Engineer: Our target is UPF0235 protein E3J72_14100, from a Planctomycetota bacterium, and the binder is a nanobody. Residues are numbered straight along each chain, not by an antibody scheme.
Target sequence: MLEIRDSGRGIIIPVRATPGARRNAVLGLHGGRLKISVCAAPEGGKANKAVAGVLAKALRVRRSQVKLVTGETNRNKTFRVTGLTRDEIEARLNSL
Starting nanobody sequence: EVQLVESGGGLVQAGGSLRLSCVASGISFRAKFRAWYRQPPGNERDWVATITRAETNYADSVKGRFTVSRDNAKNTLYLQMNSLEPEDTATYYCWDFGKSIWGQGTLVTVSS

Predicted complex (target, then binder):
């Protein structure tokens, strides 16, 4: 089960990132985290920006509504999403 | 209650093919984001393939050999597995995001 939580300042989404992949995509779950692949290399923050972009596109929100919270250099990351409820996030991911 | 039932597994020789099916049932079923996973004996469950409205994606180990597809009218997810190798031996599970549920699994054994 995807382990999202309401932080009071937005919804926290745990992510498992796969940099250097062939495609930018939401792939499924990895240990309670949303599995996201990106083409960008892991270094220099480019993968983090790409993951945030994939997440924003999947949720149909503006990029500014998605902020990296933890895991800047770790494949296990968390992102805060503003402007959607927990239920809205689940519904939008389900409709992919 | 929503259920996922996989079928089509069995024993097959290396180089052979199998087609797995996963039928979803239940009044509250709404999921469109689905995936196949597999669990090799004594190992953890690994991602295999994902299908969404827009695209399909595959693990590198199966790319070019496996094809995921679905029939929405029958509420069925398929995995066509070609050029099977002994390393493909595993219990295969379908997964549905909307209910975060797993099927019972279907065993695929690939003999050399």
How does this starting design sit, and how do we know?

Analyst: Nothing here is measured in a lab: a model predicts each structure, and its confidence in the interface decides how each change is called. In the starting model, the nanobody covers a strand running from target Ala25 to Leu29, the helix that ends near target Ser95, and the loose ends at target Met1, Leu2 and Leu96. Binder Phe33, in CDR1, lies against target Val26, Leu27, Gly28 and Leu96. In CDR2, Thr50 hydrogen-bonds through its side chain to the backbone of target Leu27, Arg53 pairs backbone to backbone with target Leu96, and Glu55 forms a salt bridge with target Arg23. In CDR3, Trp95 covers target Gly28 and Leu29, Phe97 sits on target Leu2, Leu93 and Asn94, and Ser100 rests on target Met1.

Engineer: The first mutant is R30F/R53Y/F97Y, touching CDR1, CDR2 and CDR3. Is it a gain-of-affinity substitution?

Analyst: No, it is predicted to reduce affinity, by a large margin, so the starting design stays the current lead. Arg30 has no steady target contact to lose, but Arg53 and Phe97 both work at the interface. The model no longer settles on a trustworthy placement, so the new contacts can't be read. Trading Arg53's charged side chain for an aromatic one may contribute, but the three replacements can't be separated.

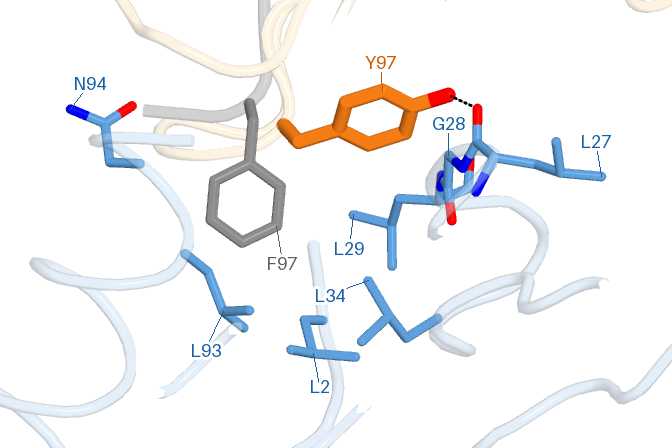
Close-up of F97Y, old side chain gray, new one orange, with target residues including Leu2, Leu93 and Asn94 in blue. In every panel, a dashed line is a polar contact in that particular model; the discussion ignores those that don't recur across predictions.

Engineer: Next is A31G/F97Y/S100K, again on the starting design. Would it hurt the binder's grip on the target?

Analyst: No, predicted binding holds about steady, and the lead doesn't change. Residue 31, in CDR1, only grazes the target's helix end before and after. Tyr97 gives up target Leu2 but hydrogen-bonds to target Glu90 while staying on Leu93 and Asn94. Lys100 swaps Ser100's contact with target Met1 for a salt bridge with Glu90. The new polar contacts perhaps offset the lost nonpolar ones.

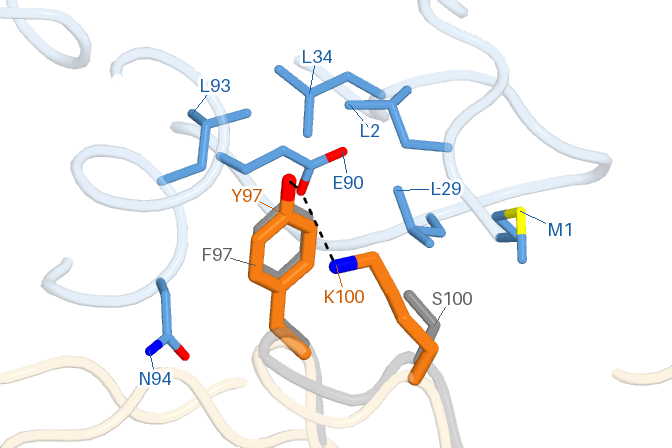
Close-up of F97Y and S100K, with target Met1, Leu2, Glu90, Leu93 and Asn94 among the residues drawn.

Engineer: Now R30N/K32P/F97Y, still on the starting design. Is binding diminished in this mutant?

Analyst: No; it is predicted to be enhanced, and all three replacements carry forward. Asn30 has no steady contact, as Arg30 had none. Lys32 merely brushes target Asn94, whereas Pro32 lies against target Ser95 and Leu96. Tyr97 keeps Leu93 and Asn94 but loses Leu2. A nonpolar proline plausibly suits Leu96 better than a charged lysine, though the gain belongs to the trio, not to any one member.

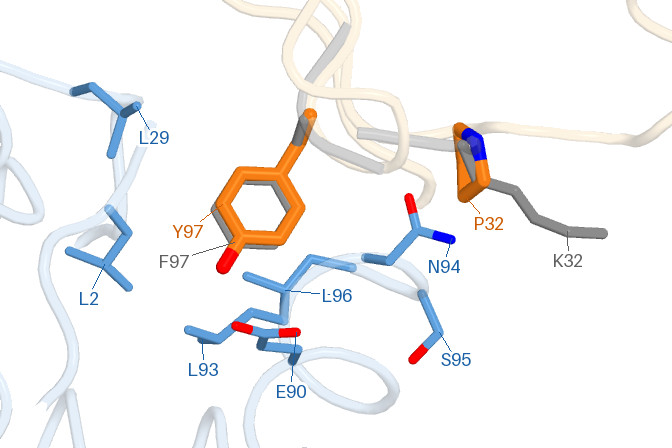
Close-up of F97Y and K32P, with target Leu93, Asn94, Ser95 and Leu96 among the residues drawn.

Engineer: So the current lead has Asn30, Pro32 and Tyr97. On it, N57F changes one CDR2 residue. Is that a gain-of-affinity substitution?

Analyst: No, predicted affinity falls sharply, and the lead stands. Asn57 rests on target Leu27, in the strand. With phenylalanine there, the model finds no placement it trusts. Since this is a lone replacement, the loss is its own; the likeliest reason is bulk, a large ring where a modest side chain fits.

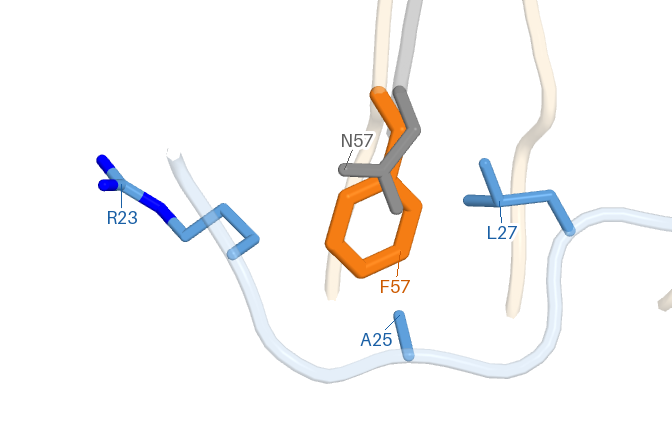
Close-up of N57F, with target Arg23, Ala25 and Leu27 drawn.

Engineer: F33M/N57D/Y97N alters one residue in each CDR. Would it hurt the grip?

Analyst: Yes, it is predicted to weaken binding greatly, so nothing is kept. Phe33 covers target Val26, Leu27, Gly28 and Leu96; Asn57 touches Leu27; Tyr97 covers Leu93 and Asn94. None of the new contacts can be read with confidence. Losing two aromatic rings probably costs nonpolar contact, but the trio doesn't show which replacement matters most.

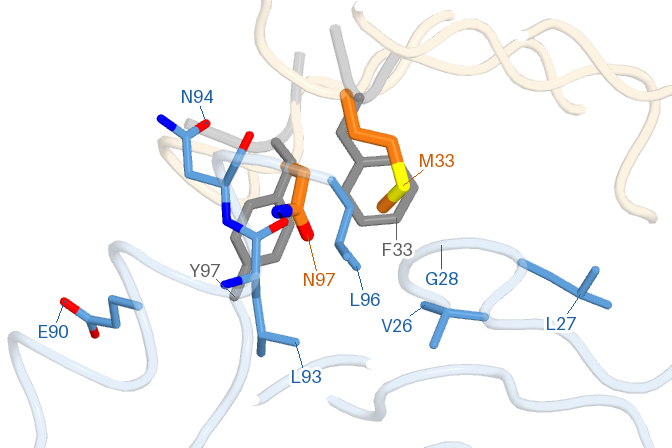
Close-up of F33M and Y97N, with target Val26, Leu27, Leu93, Asn94 and Leu96 among the residues drawn.

Engineer: S100K now comes alone, in CDR3 of the current lead. Is binding diminished?

Analyst: Yes, it is predicted to be diminished, though not drastically, and Ser100 stays. Serine rests on target Met1. Lysine reached target Glu90 in the earlier mixed mutant, but here its position isn't reliable enough to say whether that salt bridge forms. The contacts therefore don't explain the loss.

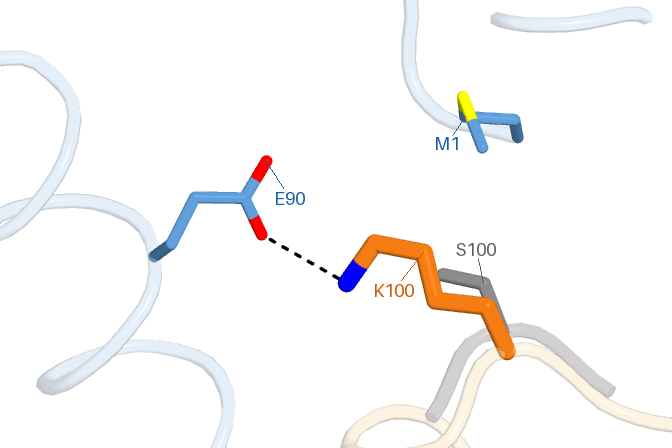
Close-up of S100K, with target Met1 and Glu90 drawn.

Engineer: A31G removes a single methyl group from CDR1. Is it a gain-of-affinity substitution on this lead?

Analyst: Yes, affinity is predicted to improve by a large margin, and Gly31 joins the lead. Ala31 has no steady contact, and Gly31 itself only skims target Asn94. The gains are next door and beyond: Asn30's backbone now hydrogen-bonds to target Asn94, and Tyr97 also covers Glu90. Pro32 lets go of Leu96 but stays on Ser95. Glycine's small size and flexibility may let the loop settle closer.

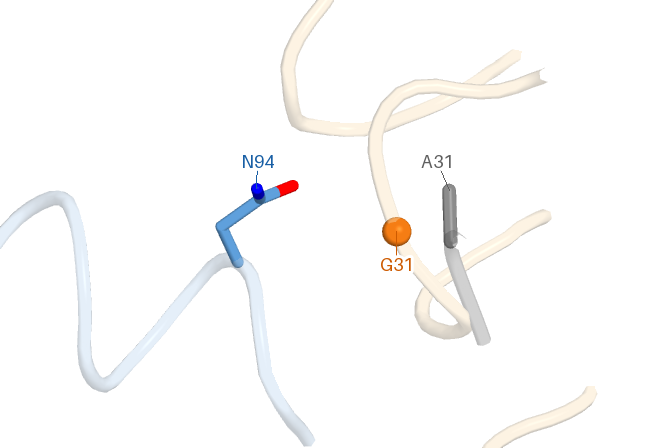
Close-up of A31G, with target Asn94 drawn.

Engineer: The lead is now Asn30, Gly31, Pro32 and Tyr97. S100G trims the CDR3 serine. Would it hurt the grip?

Analyst: Yes, the model expects much weaker binding, and Ser100 remains. Gly100 hardly meets target Met1, probably because it has no side chain to offer. Other contacts shift too: Asn30 loses its bond to Asn94, Trp47's side chain loses its bond to the backbone of target Leu27, and Arg53 no longer covers Leu96. Pro32 regains Leu96, which evidently doesn't compensate.

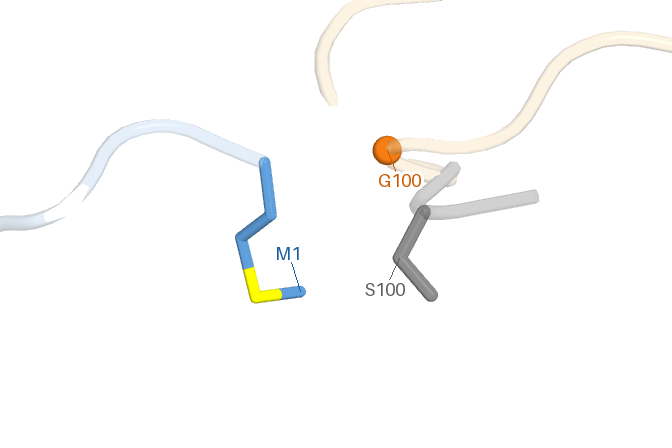
Close-up of S100G, with target Met1 drawn.

Engineer: N57L puts a nonpolar side chain in CDR2, beside the target strand. Is binding diminished?

Analyst: Yes, it is predicted to be diminished, so Asn57 stays. Leu57 actually touches more of the target, adding Arg23 and Ala25 to Leu27. Meanwhile, Asn30's backbone bond to target Asn94 disappears. That loss fits the result, but the contacts don't show why a change in CDR2 should disturb CDR1.

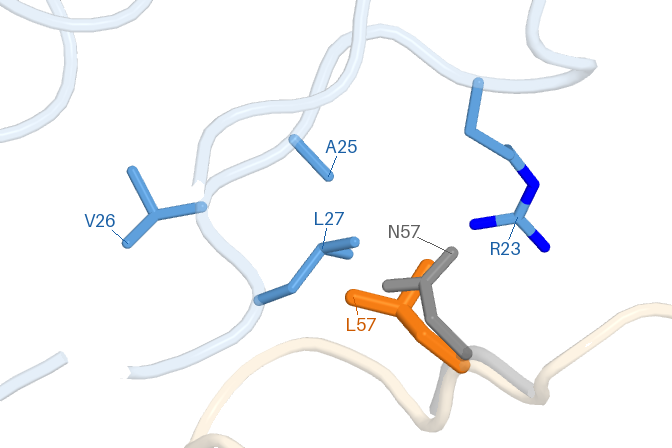
Close-up of N57L, with target Arg23, Ala25, Val26 and Leu27 drawn.

Engineer: N30G/F33R/Y97F changes two CDR1 residues and one in CDR3. Is this a gain of affinity?

Analyst: No, it is predicted to reduce affinity severely, and the lead is unchanged. Phe33 lies on a largely nonpolar patch, and Tyr97 both covers and hydrogen-bonds to target Glu90. A charged arginine probably suits that patch poorly, and phenylalanine lacks the hydroxyl for Tyr97's bond. No reliable placement emerges, so the blame can't be divided.

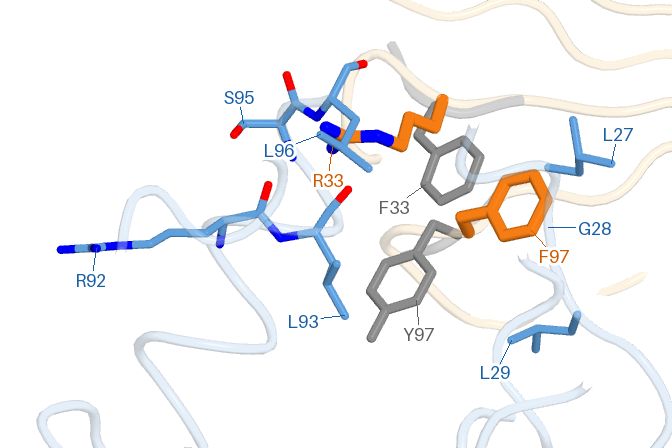
Close-up of F33R and Y97F, laid onto the earlier design's pose, with target Leu27, Gly28, Leu93 and Leu96 among the residues drawn.

Engineer: N30G/Y97L/G98A keeps Phe33 and alters Asn30 plus two neighbours in CDR3. Would it hurt the grip?

Analyst: Yes, it should weaken binding heavily, according to the prediction. Before the change, Asn30 and Gly98 each make a backbone hydrogen bond to target Asn94, while Tyr97 spans Leu2, Glu90, Leu93 and Asn94. Afterwards nothing can be placed with confidence. Leucine has neither ring nor hydroxyl, a plausible cost, but the replacements come as a set and none is retained.

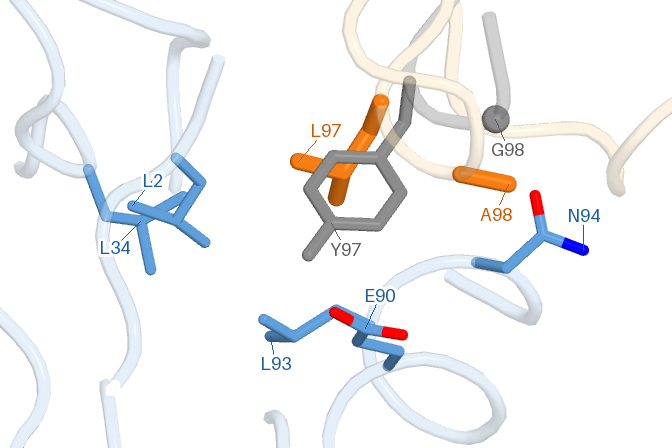
Close-up of Y97L and G98A, with target Leu2, Glu90, Leu93 and Asn94 among the residues drawn.

Engineer: S100D gives the CDR3 position a negative charge. Is binding diminished?

Analyst: Yes, diminished, by prediction, and Ser100 is kept. Locally it looks attractive: Asp100 stays on target Met1 and its side chain hydrogen-bonds to Met1's backbone, while Pro32 regains Leu96. Against that, Tyr97 no longer covers target Glu90. That may matter, but the contacts alone don't settle why the balance is negative.

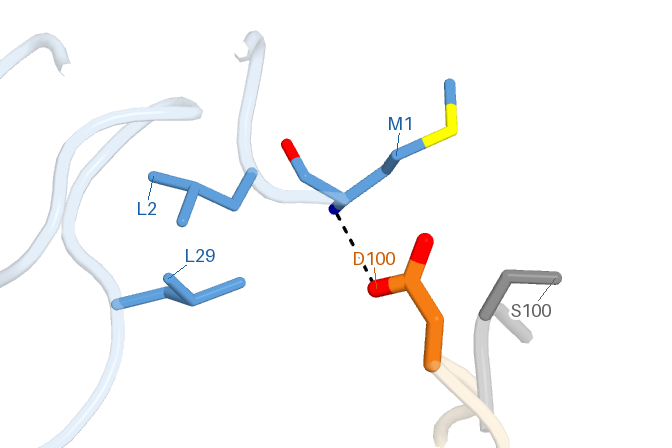
Close-up of S100D, with target Met1, Leu2 and Leu29 drawn.

Engineer: R53H tests the CDR2 arginine alone. Is it a gain-of-affinity substitution?

Analyst: No, affinity is predicted to drop steeply, so Arg53 stays. In the lead, its side chain hydrogen-bonds to the backbone of target Ser95 and covers Ser95 and Leu96, while its own backbone pairs with Leu96. The histidine mutant has no dependable placement. Histidine is shorter and may not reach as arginine does.

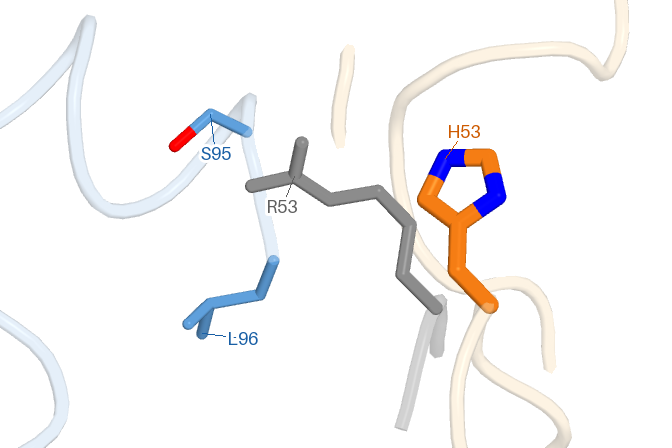
Close-up of R53H, with target Ser95 and Leu96 drawn.

Engineer: P32D/R53N/G98T changes one residue in each CDR, all facing the helix end. Would it hurt the grip?

Analyst: Yes, a much weaker grip is predicted, and the lead holds. Pro32 covers target Ser95, Arg53 engages Ser95 and Leu96, and Gly98's backbone bonds to Asn94. The new contacts are unreadable. Asparagine is shorter than arginine and uncharged, so lost reach at 53 is one possible cause, but the other two replacements may contribute.

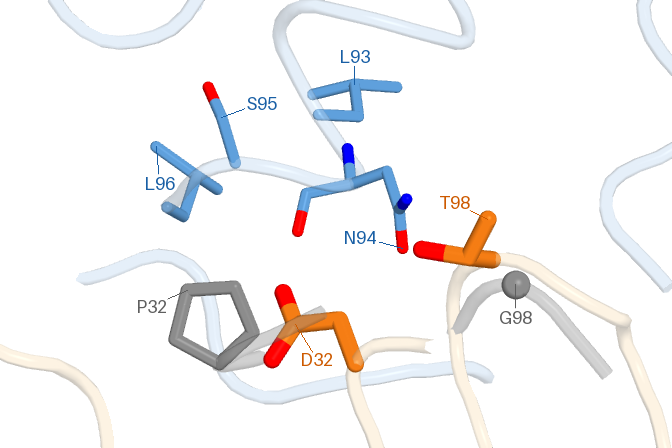
Close-up of P32D and G98T, laid onto the earlier design's pose, with target Leu93, Asn94, Ser95 and Leu96 drawn.

Engineer: P32K/F33L/N57Y returns lysine to position 32 and changes Phe33 and Asn57. Is binding diminished?

Analyst: Yes, it is predicted to be greatly diminished, and none of it is adopted. Pro32 loses its known place on Ser95, Phe33 its place on the strand and Leu96, and Asn57 its place on Leu27, with no trustworthy view of what replaces them. Tyrosine's bulk at 57 is a reasonable suspect, given the phenylalanine result, but the shares remain unknown.

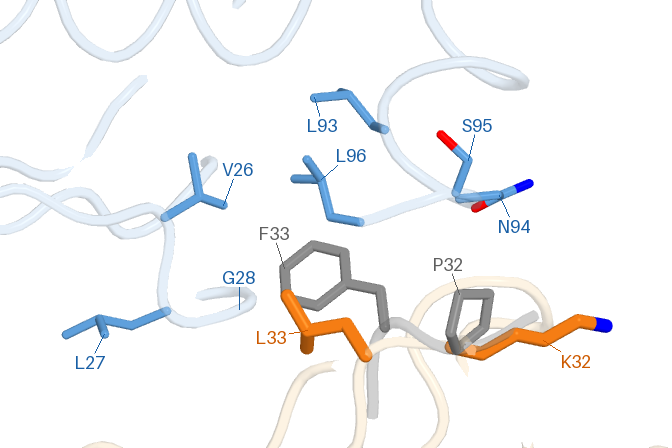
Close-up of F33L and P32K, with target Val26, Leu27, Ser95 and Leu96 among the residues drawn.

Engineer: F33Y keeps the ring and adds only a hydroxyl, in CDR1. Is it a gain-of-affinity substitution?

Analyst: No, it is predicted to reduce affinity by a wide margin, so Phe33 stays. Phenylalanine covers target Val26, Leu27, Gly28 and Leu96, and with tyrosine the model loses confidence in the whole arrangement. The added polar group probably sits badly against such nonpolar neighbours. Here the effect belongs to one replacement.

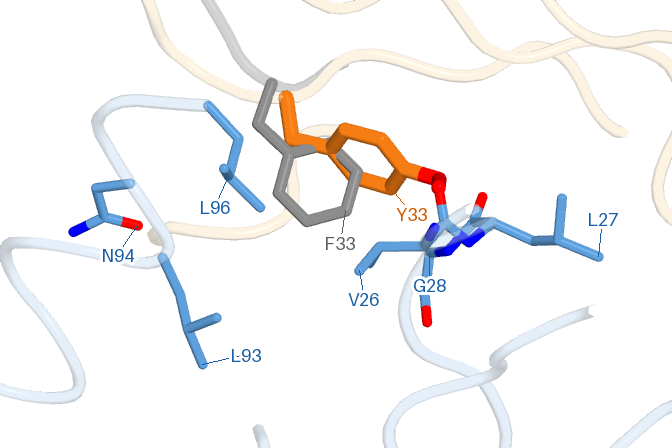
Close-up of F33Y, with target Val26, Leu27, Gly28 and Leu96 among the residues drawn.

Engineer: T50S/R53H/Y58L stays within CDR2. Would it hurt the grip?

Analyst: Yes, binding is predicted to weaken markedly, and the lead is untouched. Thr50 touches target Leu27 and bonds to its backbone; Tyr58 has no steady target contact. R53H is already very costly alone, so it could account for this result. What T50S and Y58L do remains hidden, since no pose is reliable.

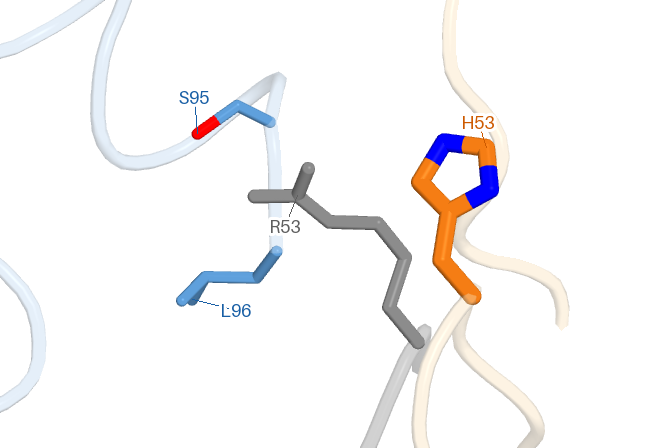
Close-up of R53H, with target Ser95 and Leu96 drawn.

Engineer: N30D/G31D/E55D places aspartate at two CDR1 positions and one in CDR2. Is binding diminished?

Analyst: Yes, strongly diminished in the prediction, with no replacement kept. Asn30 bonds to target Asn94 through its backbone, Gly31 skims the same residue, and Glu55 pairs with target Arg23. Aspartate keeps glutamate's charge but is shorter, so the salt bridge may suffer. The model can't confirm that, nor separate it from the CDR1 changes.

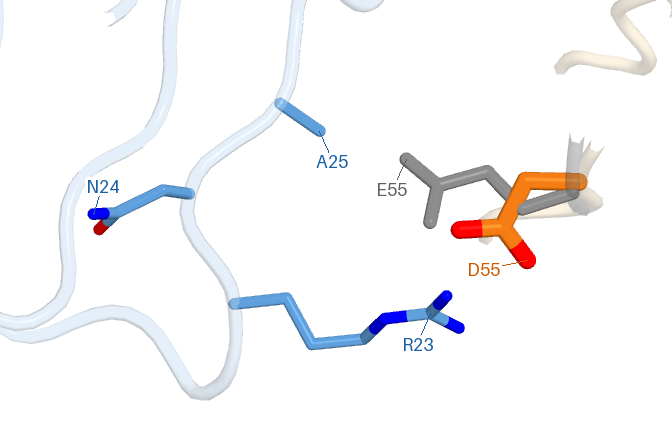
Close-up of E55D, laid onto the earlier design's pose, with target Arg23, Asn24 and Ala25 drawn.

Engineer: F33Y/W95F/G98Y combines the CDR1 tyrosine with two CDR3 replacements. Is this a gain of affinity?

Analyst: No, a large loss of affinity is predicted. Trp95 covers target Gly28 and Leu29, and Gly98's backbone bonds to Asn94. F33Y is damaging by itself, so it may be enough to explain the outcome; W95F and G98Y can't be judged from this mutant.

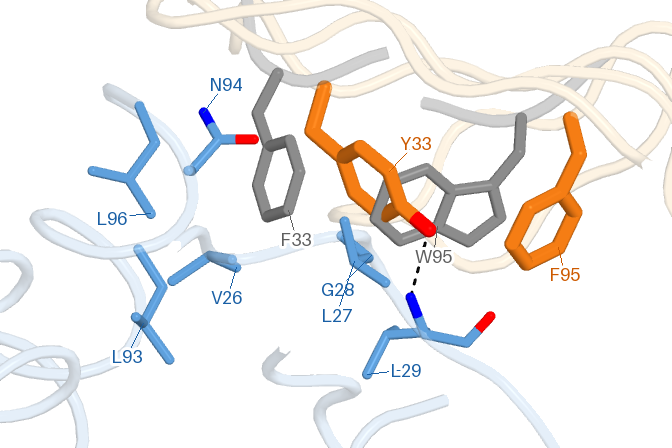
Close-up of F33Y and W95F, with target Val26, Leu27, Gly28, Leu29 and Leu96 among the residues drawn.

Engineer: Which design is best overall, then?

Analyst: The lead set by A31G, which is the starting design with R30N/K32P/F97Y/A31G. It is predicted to bind far better than the start, though whether it really binds is unknown.
Final nanobody sequence: EVQLVESGGGLVQAGGSLRLSCVASGISFNGPFRAWYRQPPGNERDWVATITRAETNYADSVKGRFTVSRDNAKNTLYLQMNSLEPEDTATYYCWDYGKSIWGQGTLVTVSS

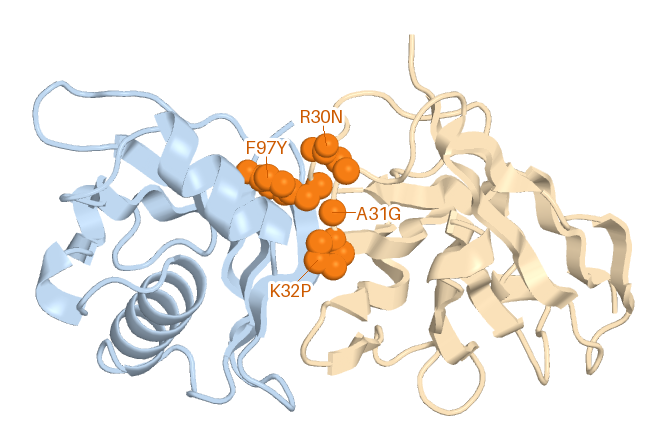
The whole final complex, target pale blue and binder pale orange, with the side chains that differ from the start as orange spheres.

Engineer: What does this target want from a binder?

Analyst: The predictions favor a nonpolar aromatic at 33, specifically phenylalanine, against target Val26, Leu27, Gly28 and Leu96. Tyrosine fails there alone; methionine, leucine and arginine fail only in company. At 53 they favor arginine, which serves target Ser95 and Leu96. Histidine fails alone, tyrosine and asparagine in combinations.

At 57, keep asparagine beside target Leu27. Phenylalanine and leucine each lose alone, so extra nonpolar surface is no safe bet. At 100, keep serine by target Met1: glycine, aspartate and lysine all lose as single changes to an improved lead, though lysine was tolerated in one early mixture.

Glycine at 31 has the clearest support, as a large gain on its own, though it was neutral within that same mixture. Asn30, Pro32 and Tyr97 arrived together, so their credit is shared. Tyr97's contacts with target Glu90 and Leu93 make it worth keeping, and its phenylalanine, leucine and asparagine versions appear only in losing groups.

More tentatively, keep Glu55 opposite target Arg23, along with Gly98 and Trp95, whose replacements were never tested alone. Above all, avoid polar additions at 33, a shortened side chain at 53 and bulk at 57, and don't assume that one more visible contact means a better predicted binder.